# Mutating an antibody Fv against a DUF1659 domain-containing protein

One lysine stood out at the target site, where a single antibody aspartate met it through packing, hydrogen bonding and a salt bridge. The target was a DUF1659 domain-containing protein from Phascolarctobacterium, and the binder was an antibody Fv. All structures and binding outcomes were computed from predicted models, not measured.

Target sequence: MKGAENMTVSKNPTSLKLSMDVENGTNSLGAMQTKSTSVGSVRLDAEAAKCLAVTEAIGELMSHAVVNVYVTEKAELDKAE

Starting Fv: VH: QVQLKESGPGLVAPSQSLSITCTVSGFSVADYEIHWVRQPPGKGLEWLGVIEPVGFTDYNSALMSRLSINRDNSKSQVFLKLNSLQTDDTAIYYCARFYDDDDDDETYWGQGTLVTVSA VL: DIQMTQSPASLSASVGETVTITCRASENAYRQLAWYQHKQGKSPQLLVYNAKRLEEGVPSRFSGSGSGTQFSLKINSLQPEDFGSYYCQHDMGEGATFGGGTKLEIK

Predicted complex (target, then binder):
Amino acid sequence: MKGAENMTVSKNPTSLKLSMDVENGTNSLGAMQTKSTSVGSVRLDAEAAKCLAVTEAIGELMSHAVVNVYVTEKAELDKAE
Amino acid sequence: QVQLKESGPGLVAPSQSLSITCTVSGFSVADYEIHWVRQPPGKGLEWLGVIEPVGFTDYNSALMSRLSINRDNSKSQVFLKLNSLQTDDTAIYYCARFYDDDDDDETYWGQGTLVTVSA
Amino acid sequence: DIQMTQSPASLSASVGETVTITCRASENAYRQLAWYQHKQGKSPQLLVYNAKRLEEGVPSRFSGSGSGTQFSLKINSLQPEDFGSYYCQHDMGEGATFGGGTKLEIK
Repeated sequence: MKGAENMTVSKNPTSLKLSMDVENGTNSLGAMQTKSTSVGSVRLDAEAAKCLAVTEAIGELMSHAVVNVYVTEKAELDKAE
Repeated sequence: QVQLKESGPGLVAPSQSLSITCTVSGFSVADYEIHWVRQPPGKGLEWLGVIEPVGFTDYNSALMSRLSINRDNSKSQVFLKLNSLQTDDTAIYYCARFYDDDDDDETYWGQGTLVTVSA
Repeated sequence: DIQMTQSPASLSASVGETVTITCRASENAYRQLAWYQHKQGKSPQLLVYNAKRLEEGVPSRFSGSGSGTQFSLKINSLQPEDFGSYYCQHDMGEGATFGGGTKLEIK
């Protein structure tokens, strides 16, 4: 494989989404199950700590325990112009 | 197949409240943002507000004191309420699901419902 | 809230001409900008998303460009069906904003 040239590549975000897994009962073996739940789109400049804090606050307002919190970013990769 | 349809009162008097129902099919209203947009006659599109999958709302700041958006997930419905109507609230009102960068990249709009505010 | 300043507000052009519509954002919008076409009696139709991506089924004579605070929609070789209104839209994840619109009329 040839060595890579030094080329300028930029990463250009197009969306950032917040989601969570909440408790959703147990299976037949007694293991806790989760359900993936969309929270919403967030600003591309949102701080991770604020995203987590908001999601945990939502979980406290709902009847469902929050298990995991995710941020999903989609971004384009472009050659420099 | 994804569809949205607005149902509104048609004609409403000033100072009253407007209520419009958006009925959706082909997707769960709890999984997507649902936006409200209006167009006054001869003017441009004006974004009114959104209800997020988790149930929180955000509104156009110029209208937020008079607007509310609610939903009933079990009926697949989203509701727009605009209080203290004035004649310049006359518009075609739309509900919409904007494109989602992570899903199929399509937008879905209702056909719109005309609301006329007149004495 | 981000503000979208769209220009021109109206434009007269002939079939076969090329036109450009611009949209300026009051803060960094990254590439989170869409262009819609809106014809009388119809719902708005998405043309371009993520600043430069053409929606499926949209003719290649439409193209979008820009990032950050400056964006353009270019329509090459206008066709009779291209007359109508055009809007830029920004959606930063908590709300959305439309530009003021551009009415494109046949000369």

Numbering is sequential along each chain. Antibody residues are labelled heavy or light, and unlabelled residues belong to the target. Each mutant was built on and compared with the reference, the best design up to that point.

## 1. Light R53K

Light R53, in CDR-L2, formed a salt bridge with E76. With light R53K, predicted engagement of the target was preserved, and the reference stood. Lysine made the same bridge, suggesting that either positive side chain could serve this acidic strand residue.

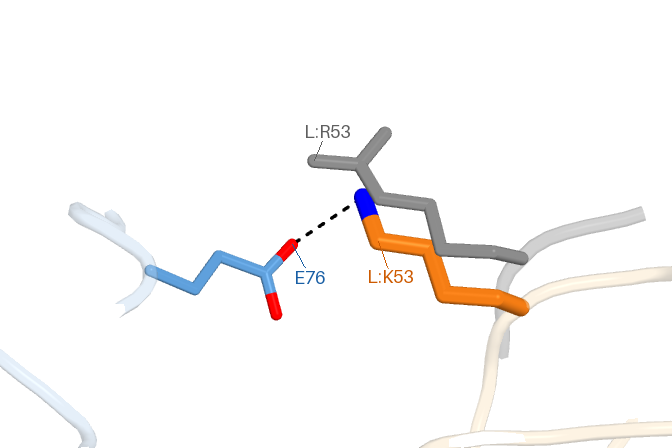
Light R53K near E76, with the old side chain in gray, the new one in orange and target residues in blue. Throughout, dashed lines are the polar contacts of just the one model drawn; some don't hold up in repeat predictions, and the text doesn't count them.

## 2. Heavy P53V and light N50S

Heavy P53 (CDR-H2) rested against S38, and light N50 (CDR-L2) against T14. The double mutant was flagged as probably looser than the reference and was dropped. It could not be placed reliably on the target, so contacts offered no explanation. Proline may have helped shape its loop, but neither mutation was tested alone.

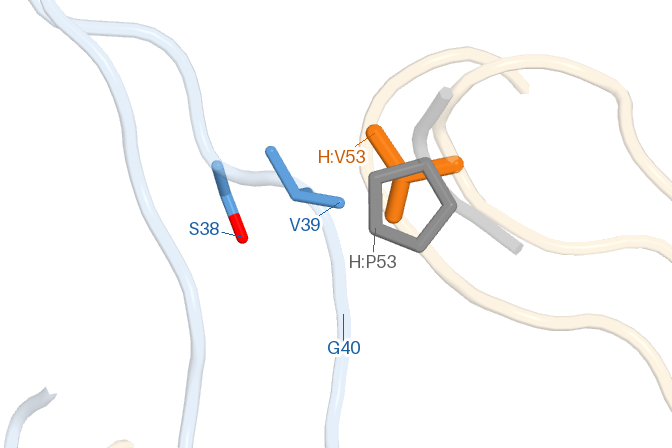
Heavy P53V beside S38, V39 and G40.

## 3. Heavy D100R, light R31K and light N50T

Heavy D100 (CDR-H3) paired with K17, and light N50 touched T14. Light R31 (CDR-L1) lay against N12 and formed salt bridges with E76 and D78. This mutant was expected to bind far more weakly than the reference and was discarded. Its pose was uncertain. Facing K17 with another positive charge was a plausible cost, although the light-chain mutations may have contributed.

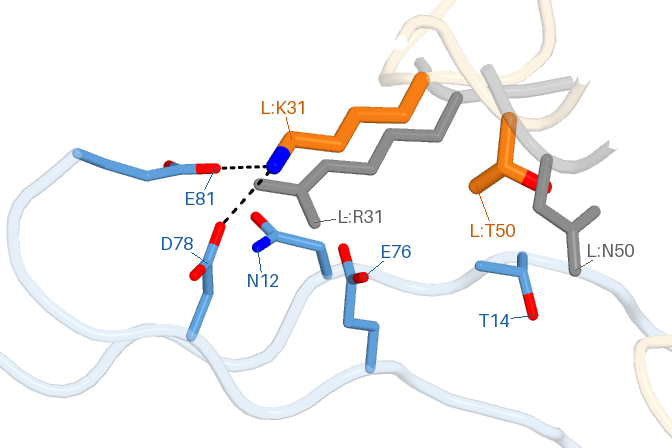
Light R31K and light N50T near N12, T14, E76 and D78.

## 4. Heavy E52D, heavy V54L and light R31G

In CDR-H2, heavy E52 grazed V39, while heavy V54 made a backbone-to-backbone hydrogen bond with V39 and contacted both V39 and I58. Light R31 bridged E76 and D78. When assessed, the mutant was predicted to bind much less strongly, and the reference stayed. No dependable pose emerged. Glycine could not replace the arginine's salt bridges and leucine may have crowded V39, but the effects were inseparable.

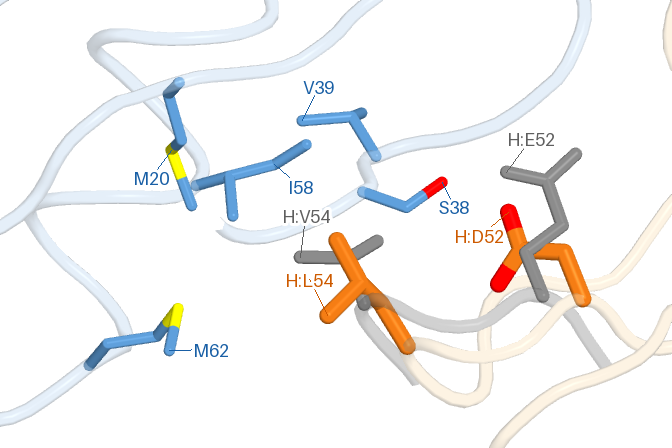
Heavy V54L and heavy E52D near S38, V39, I58 and M62.

## 5. Heavy E33R and light R31S

Heavy E33 (CDR-H1) was hydrogen-bonded to the S41 backbone, and light R31 held E76 and D78. The modelled result of these mutations was a loss of binding, so neither was kept. Heavy R33 merely lay against S41, and light S31 only brushed N12 and P13. Heavy P53 also lost S38, and heavy V54 its backbone bond to V39. The loss probably reflected weakened contacts on both chains.

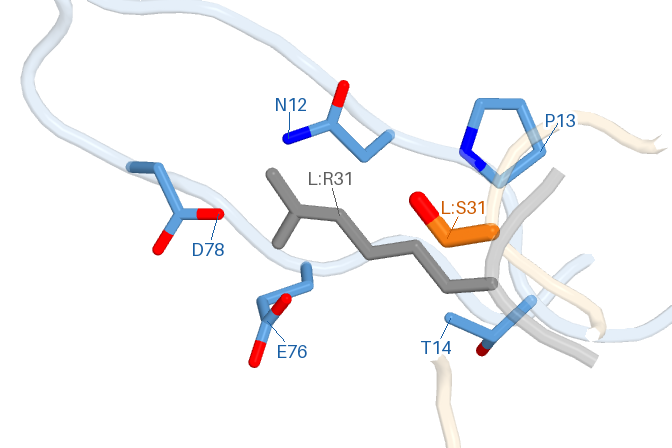
Light R31S near N12, P13, E76 and D78.

## 6. Light Y30H and light E94D

Light Y30 (CDR-L1) leaned on L44, and light E94 (CDR-L3) on R43. In predicted binding, the mutant was on par with the reference, which was retained. Histidine and aspartate kept the same partners, so this target loop apparently tolerated a smaller ring and a shorter acid.

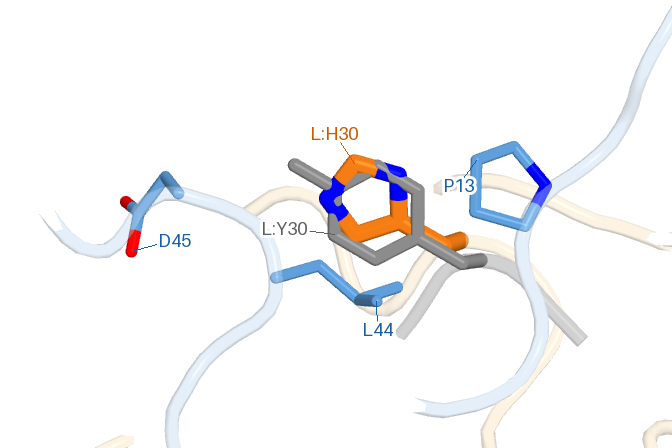
Light Y30H beside P13, L44 and D45.

## 7. Heavy D102F

Heavy D102, in CDR-H3, contacted only K17. Once the Fv took on heavy D102F, its predicted engagement was enhanced, and the mutant became the reference. The phenylalanine spread across S15, K17, T72, E73 and K74. Lysine and glutamate carry hydrocarbon stems beneath their charged tips, and the ring probably found useful packing on this nominally polar strand surface.

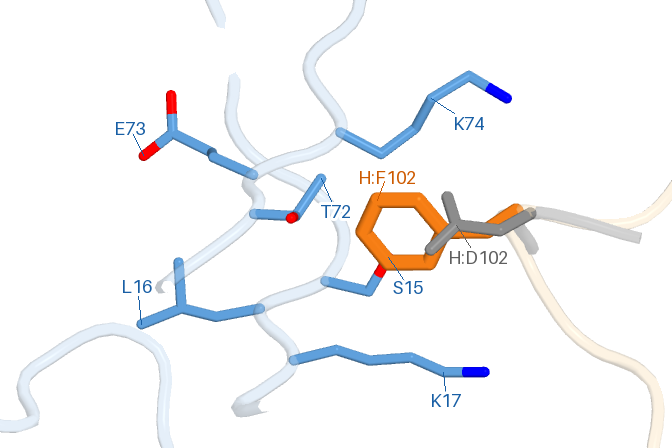
Heavy D102F among S15, K17, T72, E73 and K74.

## 8. Heavy F102R, light Y30T and light K52F

Heavy F102 covered the patch between K17 and K74, light Y30 touched L44, and light K52 (CDR-L2) paired with D78. The combination was flagged as probably far looser than the reference and was set aside. Its position on the target was unresolved. Losing two rings and a salt-bridge partner while placing arginine near two lysines offered several possible causes.

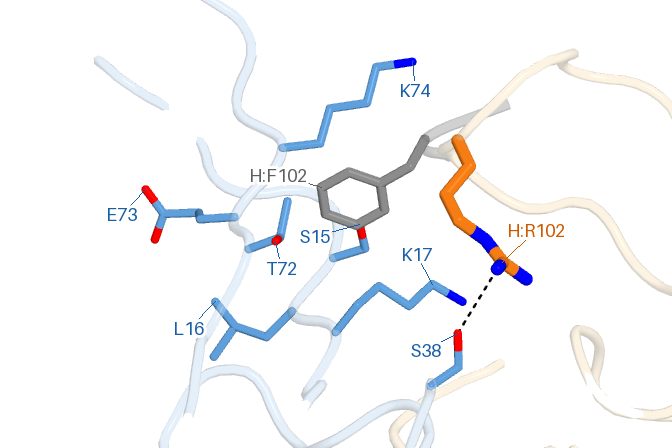
Heavy F102R near S15, K17, T72, E73 and K74.

## 9. Light Q32V

Light Q32 (CDR-L1) was hydrogen-bonded to the T14 backbone and touched L44. For light Q32V, expected binding was level with the reference, which remained in place. Valine sat against T14 without the bond, light M92 picked up L44, and heavy D101 lost its hydrogen bond to S15. New packing may have offset the missing polar contacts.

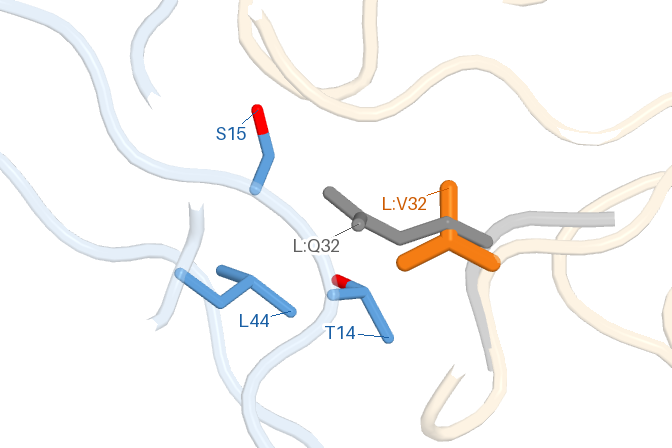
Light Q32V beside T14, S15 and L44.

## 10. Heavy F56A and light G93R

Heavy F56 (CDR-H2) lay against I58 and L61, while light G93 (CDR-L3) skimmed S41 and V42. On assessment, the mutant was predicted to bind less strongly and was not carried forward. Heavy A56 made no lasting contact, whereas light R93 met S41 and bonded to its backbone. The lost hydrophobic packing may have outweighed that gain, or replacing glycine may have strained the loop.

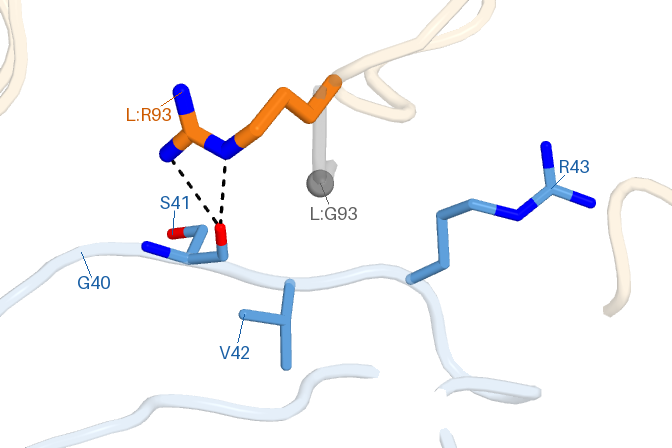
Light G93R near G40, S41, V42 and R43.

## 11. Light R31D

Light R31 still touched N12 and bridged E76 and D78. The computed result of light R31D was a loss of binding, leaving the reference unchanged. Aspartate placed a like charge near E76, and a new bridge from light K52 to E76 did not compensate. This single mutation supported the inference that the acidic patch favored arginine here, consistent with the earlier mutants carrying lysine, glycine or serine.

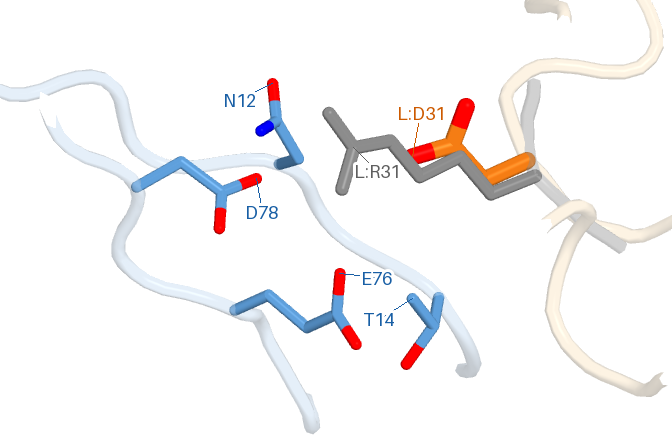
Light R31D near N12, T14, E76 and D78.

## 12. Heavy E52Q and light M92Y

Heavy E52 made only glancing contact with V39, G40 and S41, and light M92 (CDR-L3) had no consistent partner. In predicted binding, the mutant was superior and became the reference. Heavy Q52 settled against G40 and hydrogen-bonded to the S41 backbone, while light Y92 brushed V42 and R43. Light E94 gained V42, and heavy F56 lost L61. A neutral amide can donate hydrogen bonds as well as accept them, which may have suited this backbone, although neither mutation was isolated.

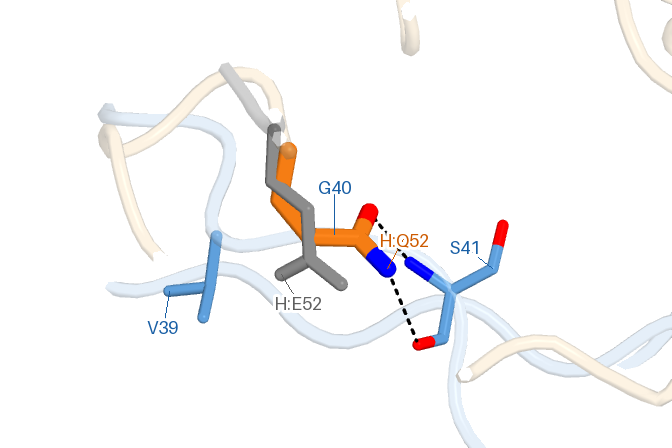
Heavy E52Q beside V39, G40 and S41.

## 13. Heavy Q52T, heavy V54L and heavy F102T

Heavy Q52 engaged G40 and S41, heavy V54 held V39 and I58, and heavy F102 spanned the patch around K17 and K74. With these mutations, predicted engagement was severely impaired, and the reference stood. Heavy T52 had no stable contact. Heavy L54 touched V39 and M62 but lost I58 and the backbone bond, and heavy T102 reached only K17, with a hydrogen bond. Heavy E33 also lost its bond to S41, and light E94 its contact with V42. The threonines were probably too short and the leucine too bulky, though their shares were unknown.

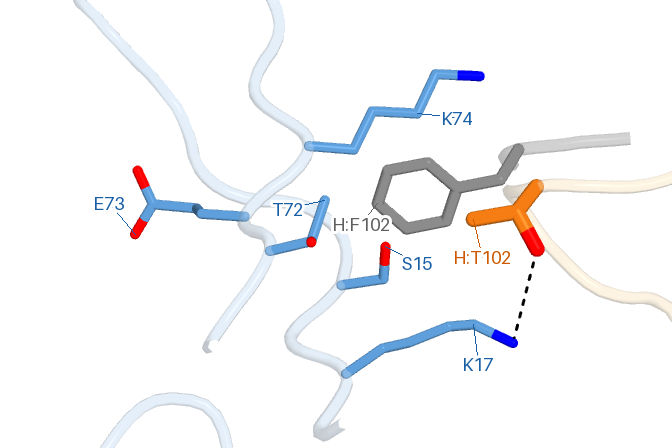
Heavy F102T near S15, K17, T72, E73 and K74.

## 14. Heavy D101N

Heavy D101 (CDR-H3) was hydrogen-bonded to T14, lay against S15 and K74, and bonded to K74 through its own backbone. Heavy D101N was flagged as probably indistinguishable from the reference in binding and was not adopted. Asparagine lost the T14 bond but kept the rest, suggesting that shape and backbone position mattered more than charge.

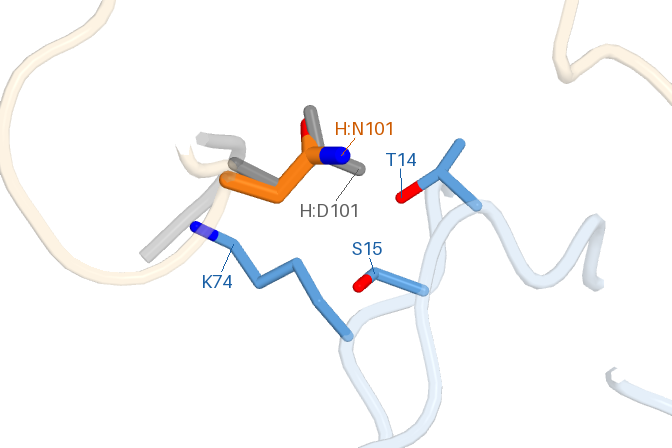
Heavy D101N beside T14, S15 and K74.

## 15. Heavy E33Q, heavy V54A and light Y92S

Heavy E33 was hydrogen-bonded to S41, heavy V54 engaged V39 and I58, and light Y92 grazed V42 and R43. This mutant was expected to bind more strongly and became the reference. Heavy A54 kept the backbone bond and both packing partners. Heavy Q33 only skimmed S41, and light S92 lightly touched V42, R43 and L44. Heavy P53 gained V39, and light E94 gained a hydrogen bond to the R43 backbone. Smaller side chains may have let the loops sit closer, but no single mutation could be credited.

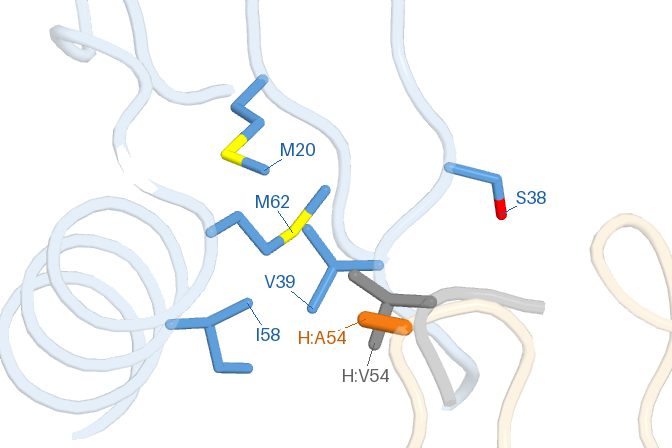
Heavy V54A near S38, V39, I58 and M62.

## 16. Light R53E and light G93N

Light R53 paired with E76, and light G93 lightly touched S41 and V42. The mutant was predicted on assessment to bind far less strongly and was discarded. Light E53 brought a negative charge close to E76, which light K52 now bridged. Light N93 contacted S41 and V42 and bonded to the V42 backbone, while heavy D101 lost its bond to S15. Repulsion was a likely cause, since lysine had been tolerated at light 53, though the loss of glycine may also have mattered.

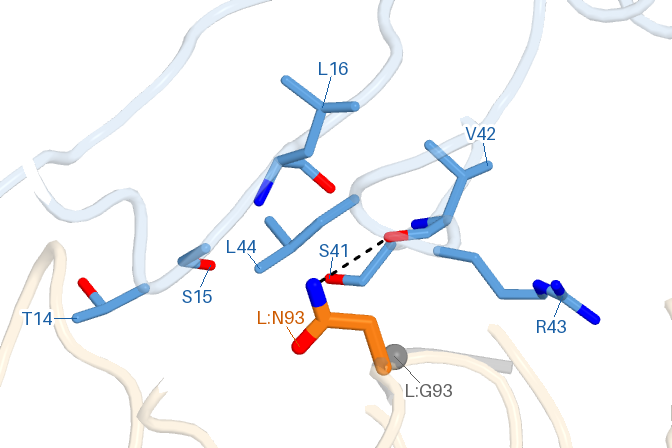
Light G93N near S41, V42, R43 and L44.

## 17. Light E27K

Light E27 (CDR-L1) formed a salt bridge with R43. The modelled result of light E27K was no appreciable change in binding, and the reference was kept. Lysine made no persistent contact, but light E94 took over the bridge to R43, which probably cushioned the charge reversal.

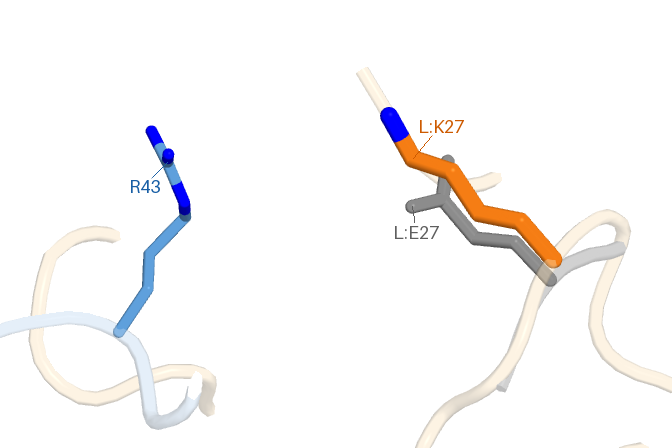
Light E27K near R43.

## Final design and what the predictions favored

The best design was mutant 15, which differed from the start by heavy E33Q, E52Q, V54A and D102F and light M92S. Its interface was modelled with confidence, and its predicted binding was far better than that of the starting Fv.

Final Fv: VH: QVQLKESGPGLVAPSQSLSITCTVSGFSVADYQIHWVRQPPGKGLEWLGVIQPAGFTDYNSALMSRLSINRDNSKSQVFLKLNSLQTDDTAIYYCARFYDDFDDDETYWGQGTLVTVSA VL: DIQMTQSPASLSASVGETVTITCRASENAYRQLAWYQHKQGKSPQLLVYNAKRLEEGVPSRFSGSGSGTQFSLKINSLQPEDFGSYYCQHDSGEGATFGGGTKLEIK

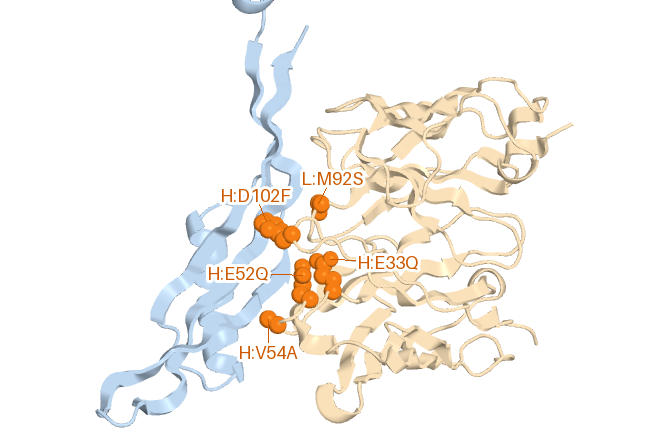
The final complex, with the target in pale blue, the Fv in pale orange and side chains that differ from the start as orange spheres.

The predictions favored an aromatic ring at heavy 102, lying across S15, K17, T72, E73 and K74, the only gain traced to a single mutation. Beside it, the best design kept an acid at heavy 100 for K17, while heavy 101 accepted aspartate or asparagine against S15 and K74.

At E76 and D78, the models favored positive charge: arginine at light 31, arginine or lysine at light 53, and the retained lysine at light 52. Along S38 to S41, they favored close backbone contact, with glutamine at heavy 52, proline at heavy 53 and a small residue at heavy 54, although this evidence came from combined mutations. The R43 and L44 loop was more forgiving, accepting either ring tried at light 30 and either acid at light 94.

The predictions argued most directly against negative charge facing E76. Less certainly, they disfavored positive charge near K17, leucine at heavy 54, loss of the ring at heavy 56 or 102, and replacement of light N50 or light G93, even where the new residue at light 93 added contacts.